# Reading a nanobody interface with YxiS, one swap at a time

The target, YxiS from Bacillaceae: MKDRVIENYQRDEEMMILIFAQWCVNHDLNPVDIYERAYPSQKNNEALKKAIDLTVSKEEADHIPNETLLAALSMFGNEELAFVVSEIKKKG

The starting binder, a nanobody: QLQLVESGGGLVQAGGSMRLSCAASRNIINFEVGWHRQAPGKQRELVAKILFKLTQYADSVKGRFTISRDNTKNTVYLQMNSLKVEDTAVYYCAASLFRSDEVYWGQGTQVTVSS

The site on YxiS is largely helical. Target residues M15, L18, I19, L54, A72 and M75 offer hydrophobic surface, with charged R11, D12 and E14 alongside. An acidic stretch, E59 to D62, runs from a helix into a loop. The binder initially sets CDR1 against target A61 to H63, CDR2 against target L18, L54 and V56, and CDR3 against target M15, I19 and A72.

Every statement about binding here is inferred from computed structures, and neither structures nor outcomes come from measurement. Residues are numbered sequentially along each chain, without an antibody numbering scheme. Each mutant is built on and compared with the current lead, initially the starting binder.

## 1. K53A

Does the K53A mutant bind YxiS less or more avidly than the starting binder?

Prediction: Far less avidly. Binder K53, in CDR2, lies against target L54 and V56 and shares a backbone hydrogen bond with that leucine. The mutant cannot be placed reliably. Alanine could still make the backbone bond, so the missing side chain is the likelier cause.

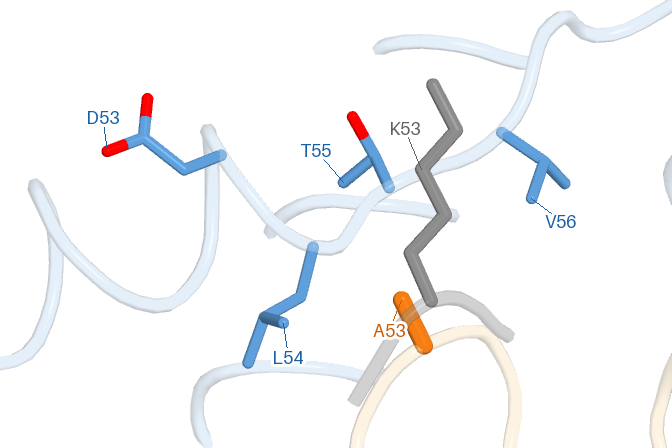
K53A beside target L54 and V56, with the old side chain gray, the new one orange and target residues blue. Each close-up shows one of several predicted models, with close polar atoms joined by dashes; the discussion ignores those that don't recur across predictions.

## 2. Q56D

What does Q56D do to affinity for the target?

Prediction: Raises it. Binder Q56, in CDR2, has no consistent partner, whereas aspartate just reaches target R11. Attraction between opposite charges may explain the gain despite so light a contact. Q56D joins the current lead.

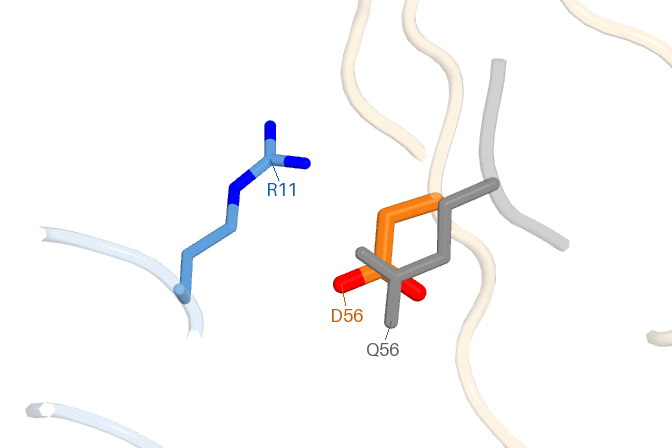
Q56D with target R11.

## 3. N30D

Would one anticipate N30D to bind less well than the current lead?

Prediction: Yes, weaker binding is anticipated. Binder N30, in CDR1, hydrogen-bonds to the backbone of target D62 and H63. Aspartate only grazes target P65, and binder I29 loses target D62, although binder F52 gains target I64. The swap replaces a hydrogen-bond donor with a negative charge, probably a poor match for this acidic loop.

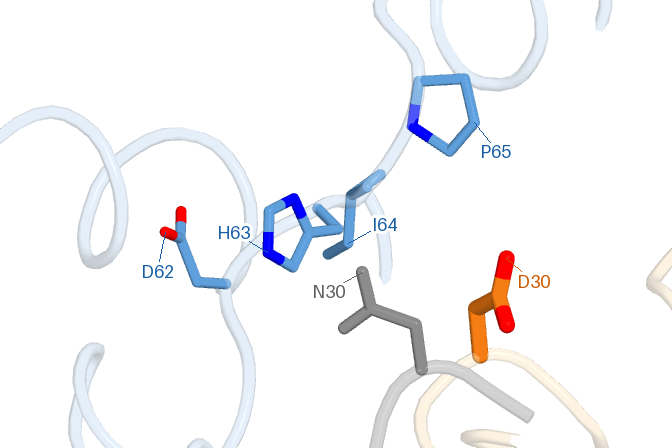
N30D beside target D62, H63, I64 and P65.

## 4. K53W

Does K53W weaken or strengthen association with the target?

Prediction: Weakens it greatly. In the current lead, binder K53 runs along target L54, T55 and V56. With tryptophan, no dependable binding arrangement emerges. A broad, rigid ring may not fit where the slender lysine does.

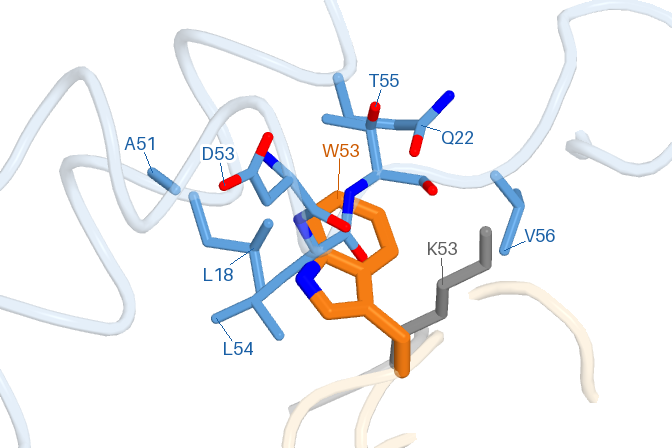
K53W laid onto the earlier design's pose, near target L54, T55 and V56.

## 5. K53Y

What is the call on K53Y: keep, cut, or indifferent?

Prediction: Cut; binding worsens sharply. Tyrosine also leaves the binder's placement uncertain, where lysine holds target L54 to V56. With a small side chain and both aromatics failing, the position seems to need lysine's flexible reach, its charge, or both.

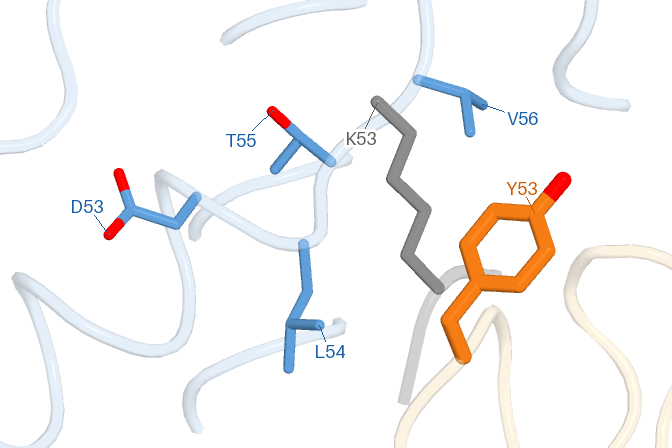
K53Y beside target D53 through V56.

## 6. I29L

Does I29L bind less or more avidly than the current lead?

Prediction: Less avidly. Binder I29, in CDR1, touches target V56, A61 and D62, while leucine meets target E60 and A61. Target R11 also loses its salt bridge with binder E32 and its contact with binder L54. Moving the side chain's branch may disturb the fit without adding any compensating attraction.

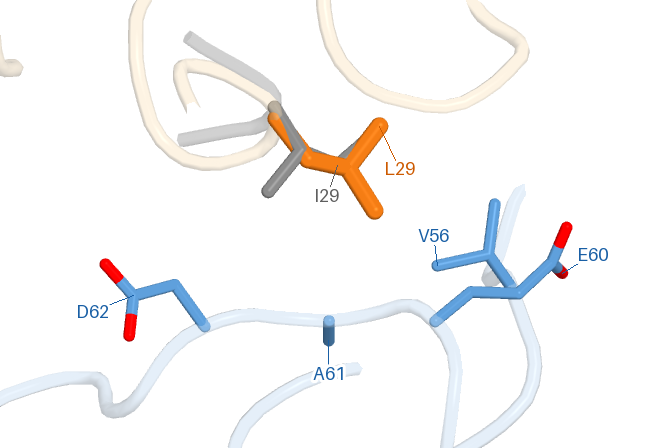
I29L with target V56, E60, A61 and D62.

## 7. L54I

What does the binder swap L54I do to affinity?

Prediction: Lowers it steeply. The binder's L54, in CDR2, nestles among target R11, E14, L18 and L54. The isoleucine mutant has no trustworthy placement. As both side chains are hydrophobic, shape is the likely issue: isoleucine branches closer to the backbone.

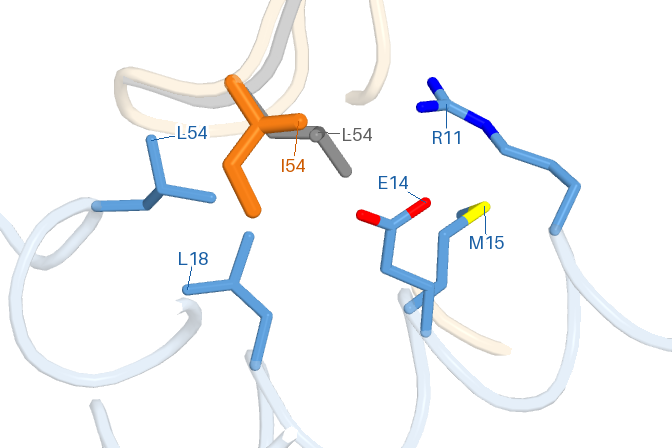
Binder L54I laid onto the earlier design's pose, among target R11, E14, L18 and L54.

## 8. R99M

Would one anticipate weaker binding from R99M?

Prediction: No; one would anticipate better binding. Binder R99, in CDR3, forms a salt bridge with target D12 and touches target M75. Methionine gives up the bridge and lies against target M75 and F76, while binder F52 gains target I19. A nonpolar side chain appears to suit this greasy patch better. R99M is carried forward with Q56D.

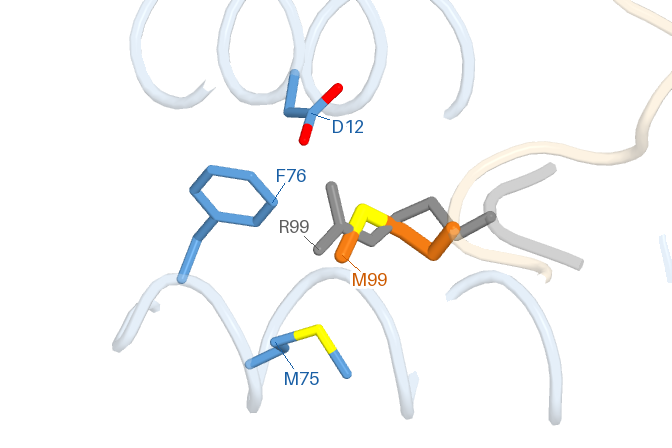
R99M with target D12, M75 and F76.

## 9. N30G

Does N30G weaken or strengthen the association?

Prediction: Weakens it severely. Glycine removes the binder side chain that engages the backbone of target D62 and H63, and the complex becomes uncertain. Lost hydrogen bonds and a floppier CDR1 could both contribute.

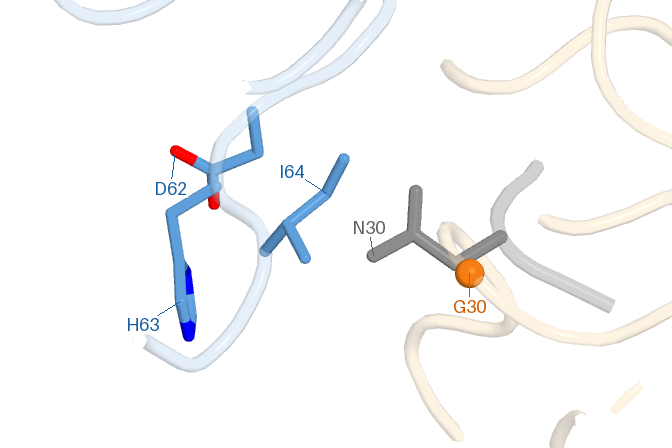
N30G beside target D62, H63 and I64.

## 10. F98E

Is F98E one to keep, cut, or treat with indifference?

Prediction: Indifferent; binding is about flat. Binder F98, in CDR3, covers target D12, M15, M16, I19 and A72. Glutamate instead rests on target I64 and T68, while binder M99 takes over target M15, M16 and I19. That replacement may offset the lost ring. The current lead retains F98.

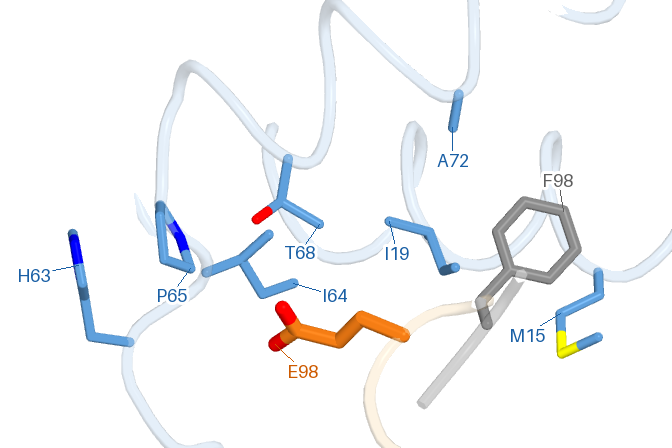
F98E with target M15, I19, I64, T68 and A72.

## 11. N27D

Does N27D bind less or more avidly than the current lead?

Prediction: Much less avidly. Binder N27, in CDR1, only brushes target D62. Aspartate is nearly the same size but puts a negative charge beside that carboxylate, making repulsion the likely explanation.

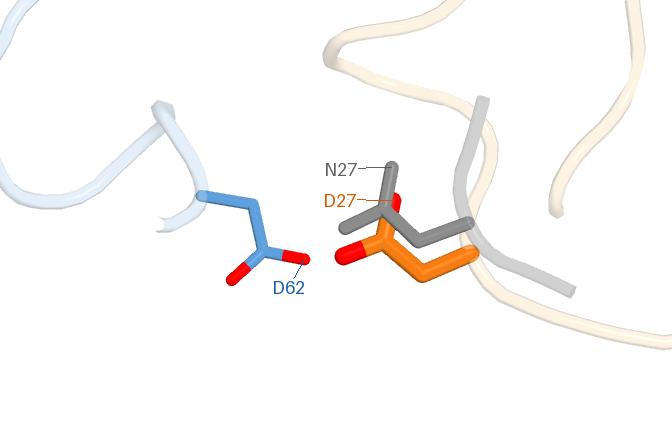
N27D beside target D62.

## 12. I29R

What does I29R do to affinity for YxiS?

Prediction: Raises it. Arginine exchanges isoleucine's contacts with target V56 and D62 for target E60, keeping target A61. Binder N27 gains a hydrogen bond to target D62 and binder framework residue N71 gains one to the backbone of target E60, while binder F98 loses target D12.

Leucine touches the same residues as arginine yet fares worse, so positive charge near the acidic stretch, or the accompanying hydrogen bonds, may make the difference. I29R joins the current lead.

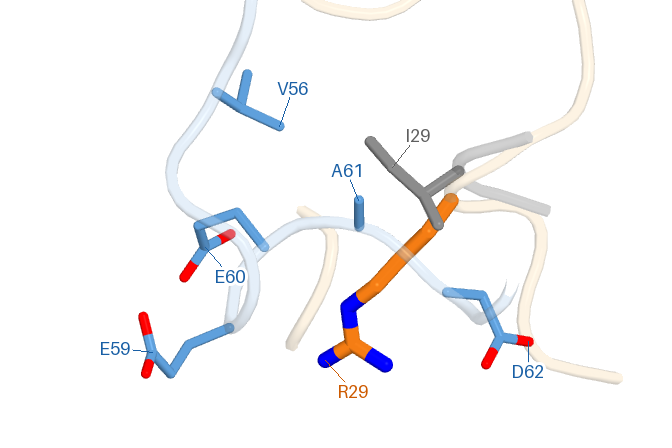
I29R with target V56 and E59 through D62.

## 13. N27Y

Would one anticipate N27Y to bind less well than the current lead?

Prediction: Yes, weaker binding is anticipated. Binder N27 now hydrogen-bonds to target D62, which tyrosine merely skims. Binder R29 gains a salt bridge to that aspartate without rescuing the mutant. The large ring may be awkward here, though the contacts do not settle the cause.

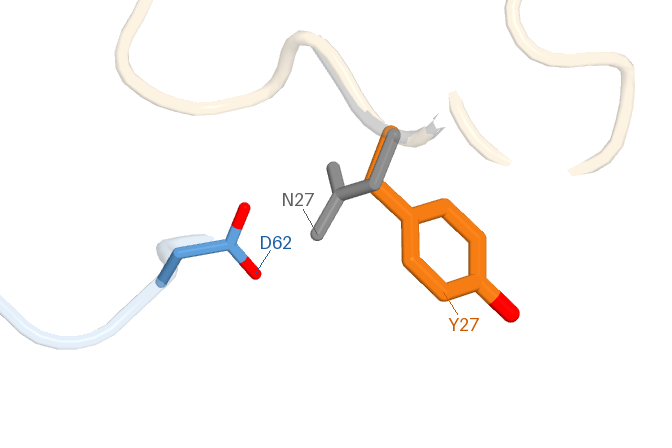
N27Y beside target D62.

## 14. N30P

Does N30P weaken or strengthen the binder's hold on the target?

Prediction: Weakens it greatly. Proline still touches target D62 but loses asparagine's hydrogen bonds to the loop backbone. The binder shifts: its R29 bonds to the backbone of target E59, its E32 leaves target R11 and M15, and its L54 leaves target R11. Proline's rigidity and lack of a donor probably both matter.

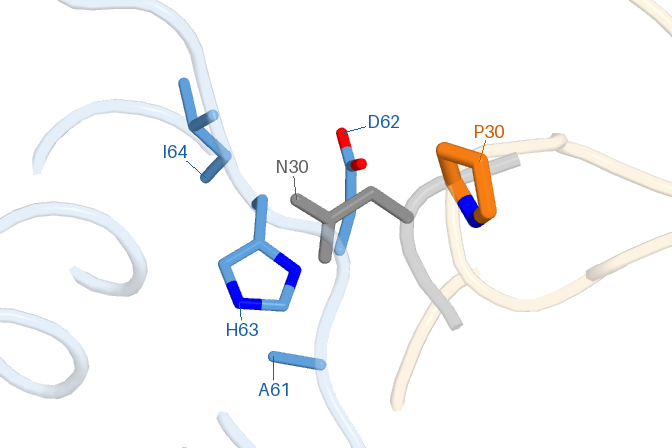
N30P beside target A61 through I64.

## 15. F52L

What is the call on F52L: keep, cut, or indifferent?

Prediction: Cut; binding is far worse. Binder F52, in CDR2, spans target L18, Q22 and V56. Leucine no longer reaches the valine. Binder N71 also loses a hydrogen bond to target E60, and binder M99 loses target A71. Hydrophobicity without the ring's breadth seems insufficient.

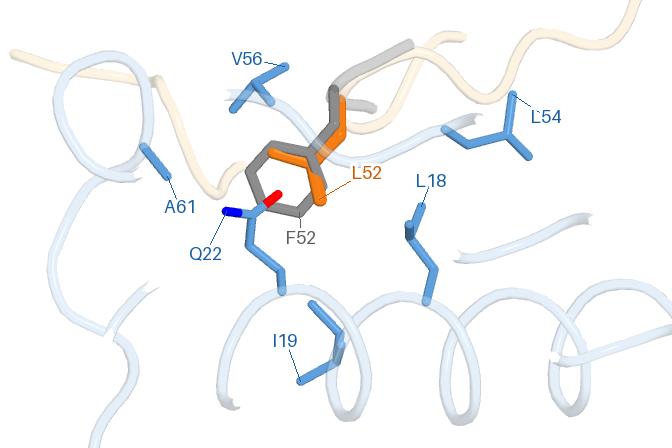
F52L with target L18, Q22 and V56.

## 16. F52T

Does F52T bind less or more avidly than the current lead?

Prediction: Far less avidly. No convincing docked arrangement remains. Threonine is smaller and more polar than leucine, and presumably cannot fill the space phenylalanine occupies among target L18, Q22 and V56.

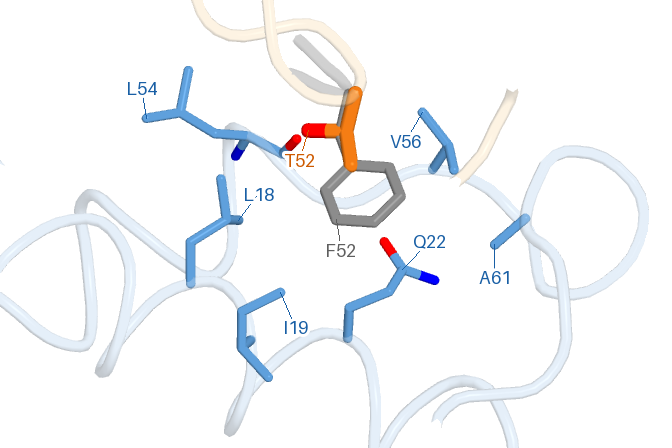
F52T laid onto the earlier design's pose, near target L18, Q22 and V56.

## 17. E32D

What does E32D do to affinity?

Prediction: Raises it. At this CDR1 position, either acid forms a salt bridge with target R11 and touches target M15. Elsewhere, binder D56 comes near the like-charged target E14, and binder N71 loses its bond to the backbone of target E60. These contacts do not explain the gain, although a shorter side chain might cost less flexibility to hold in place. E32D joins the current lead.

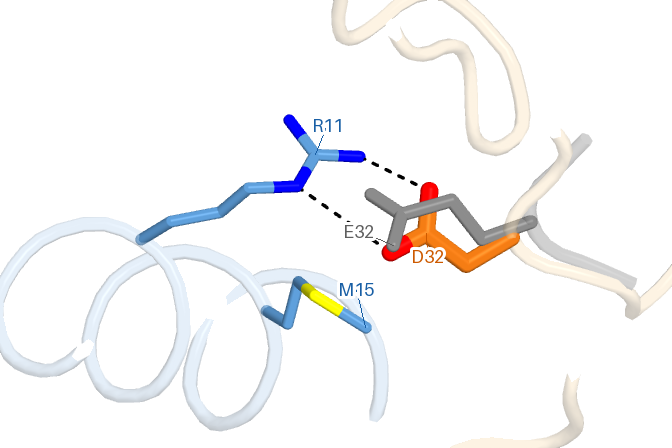
E32D with target R11 and M15.

## 18. N27H

Would one anticipate weaker binding from N27H?

Prediction: No, comparable binding is anticipated. Histidine trades asparagine's hydrogen bond to target D62 for a glancing contact. Binder R29 now touches that aspartate, and binder N71 loses its remaining bond to target E60. The hydrogen bond from binder position 27 thus seems dispensable. The current lead retains N27.

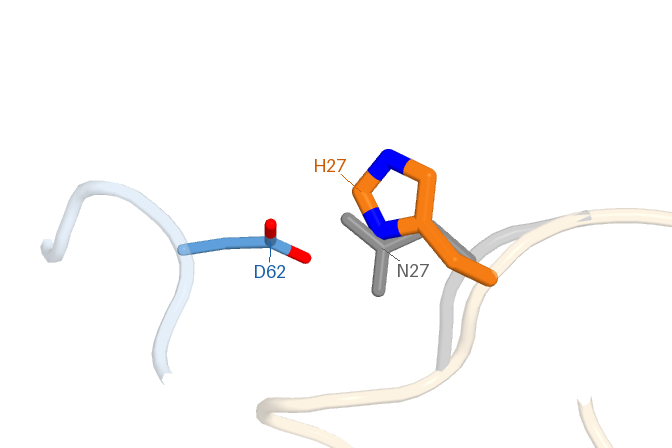
N27H beside target D62.

## 19. N30W

Does N30W weaken or strengthen the association?

Prediction: Weakens it drastically. Asparagine tucks against the backbone of target D62 and H63, whereas the tryptophan mutant cannot be positioned with any certainty. Like the other replacements here, the bulky ring probably cannot reproduce the small amide's hydrogen bonding.

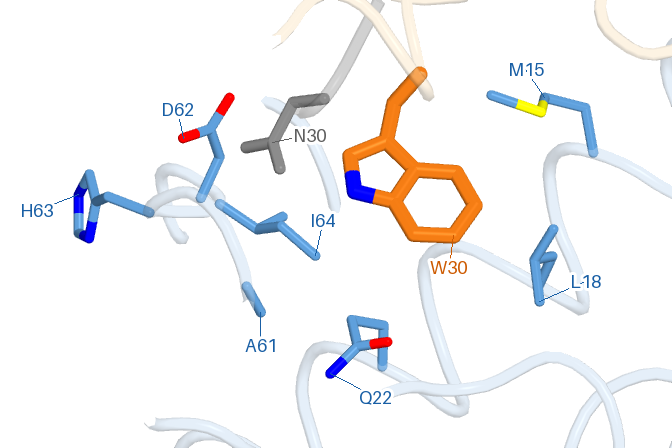
N30W with target M15, L18, Q22 and A61 through I64.

## What YxiS wants from a binder

The best design carries I29R+E32D+Q56D+R99M and is predicted to bind far better than the starting binder.

Its sequence: QLQLVESGGGLVQAGGSMRLSCAASRNIRNFDVGWHRQAPGKQRELVAKILFKLTDYADSVKGRFTISRDNTKNTVYLQMNSLKVEDTAVYYCAASLFMSDEVYWGQGTQVTVSS

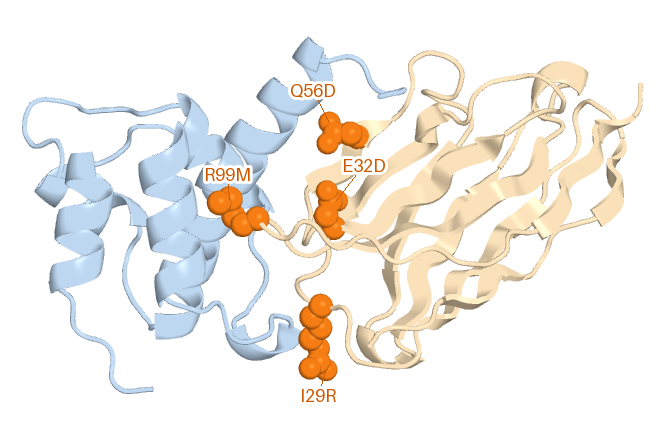
The whole final complex, with the target pale blue, the binder pale orange and side chains that differ from the start as orange spheres.

The predictions favor a closely fitted CDR2. Binder F52 supplies an aromatic ring across target L18, Q22 and V56. Binder K53 lays a long, flexible side chain beside target L54 and V56, and binder L54 provides leucine's particular shape against target L18. In CDR1, binder N30 offers a small neutral amide to the backbone of target D62 and H63. Every replacement tried at these positions lowers predicted binding.

Around this core, the predictions favor complementary charge: aspartates at binder positions 32 and 56, both salt-bridged to target R11 in the final model, and arginine at binder position 29 beside the acidic stretch. In CDR3, they favor methionine over arginine at position 99, against the hydrophobic surface around target M75. Binder F98 makes broad contact yet tolerates glutamate, perhaps because its neighbor can cover for it.

Binder position 27 accepts asparagine or histidine, but the predictions argue against tyrosine and especially aspartate there. They also argue against shrinking binder F52, moving the branch of binder L54, putting alanine or an aromatic in place of binder K53, and giving up the amide of binder N30.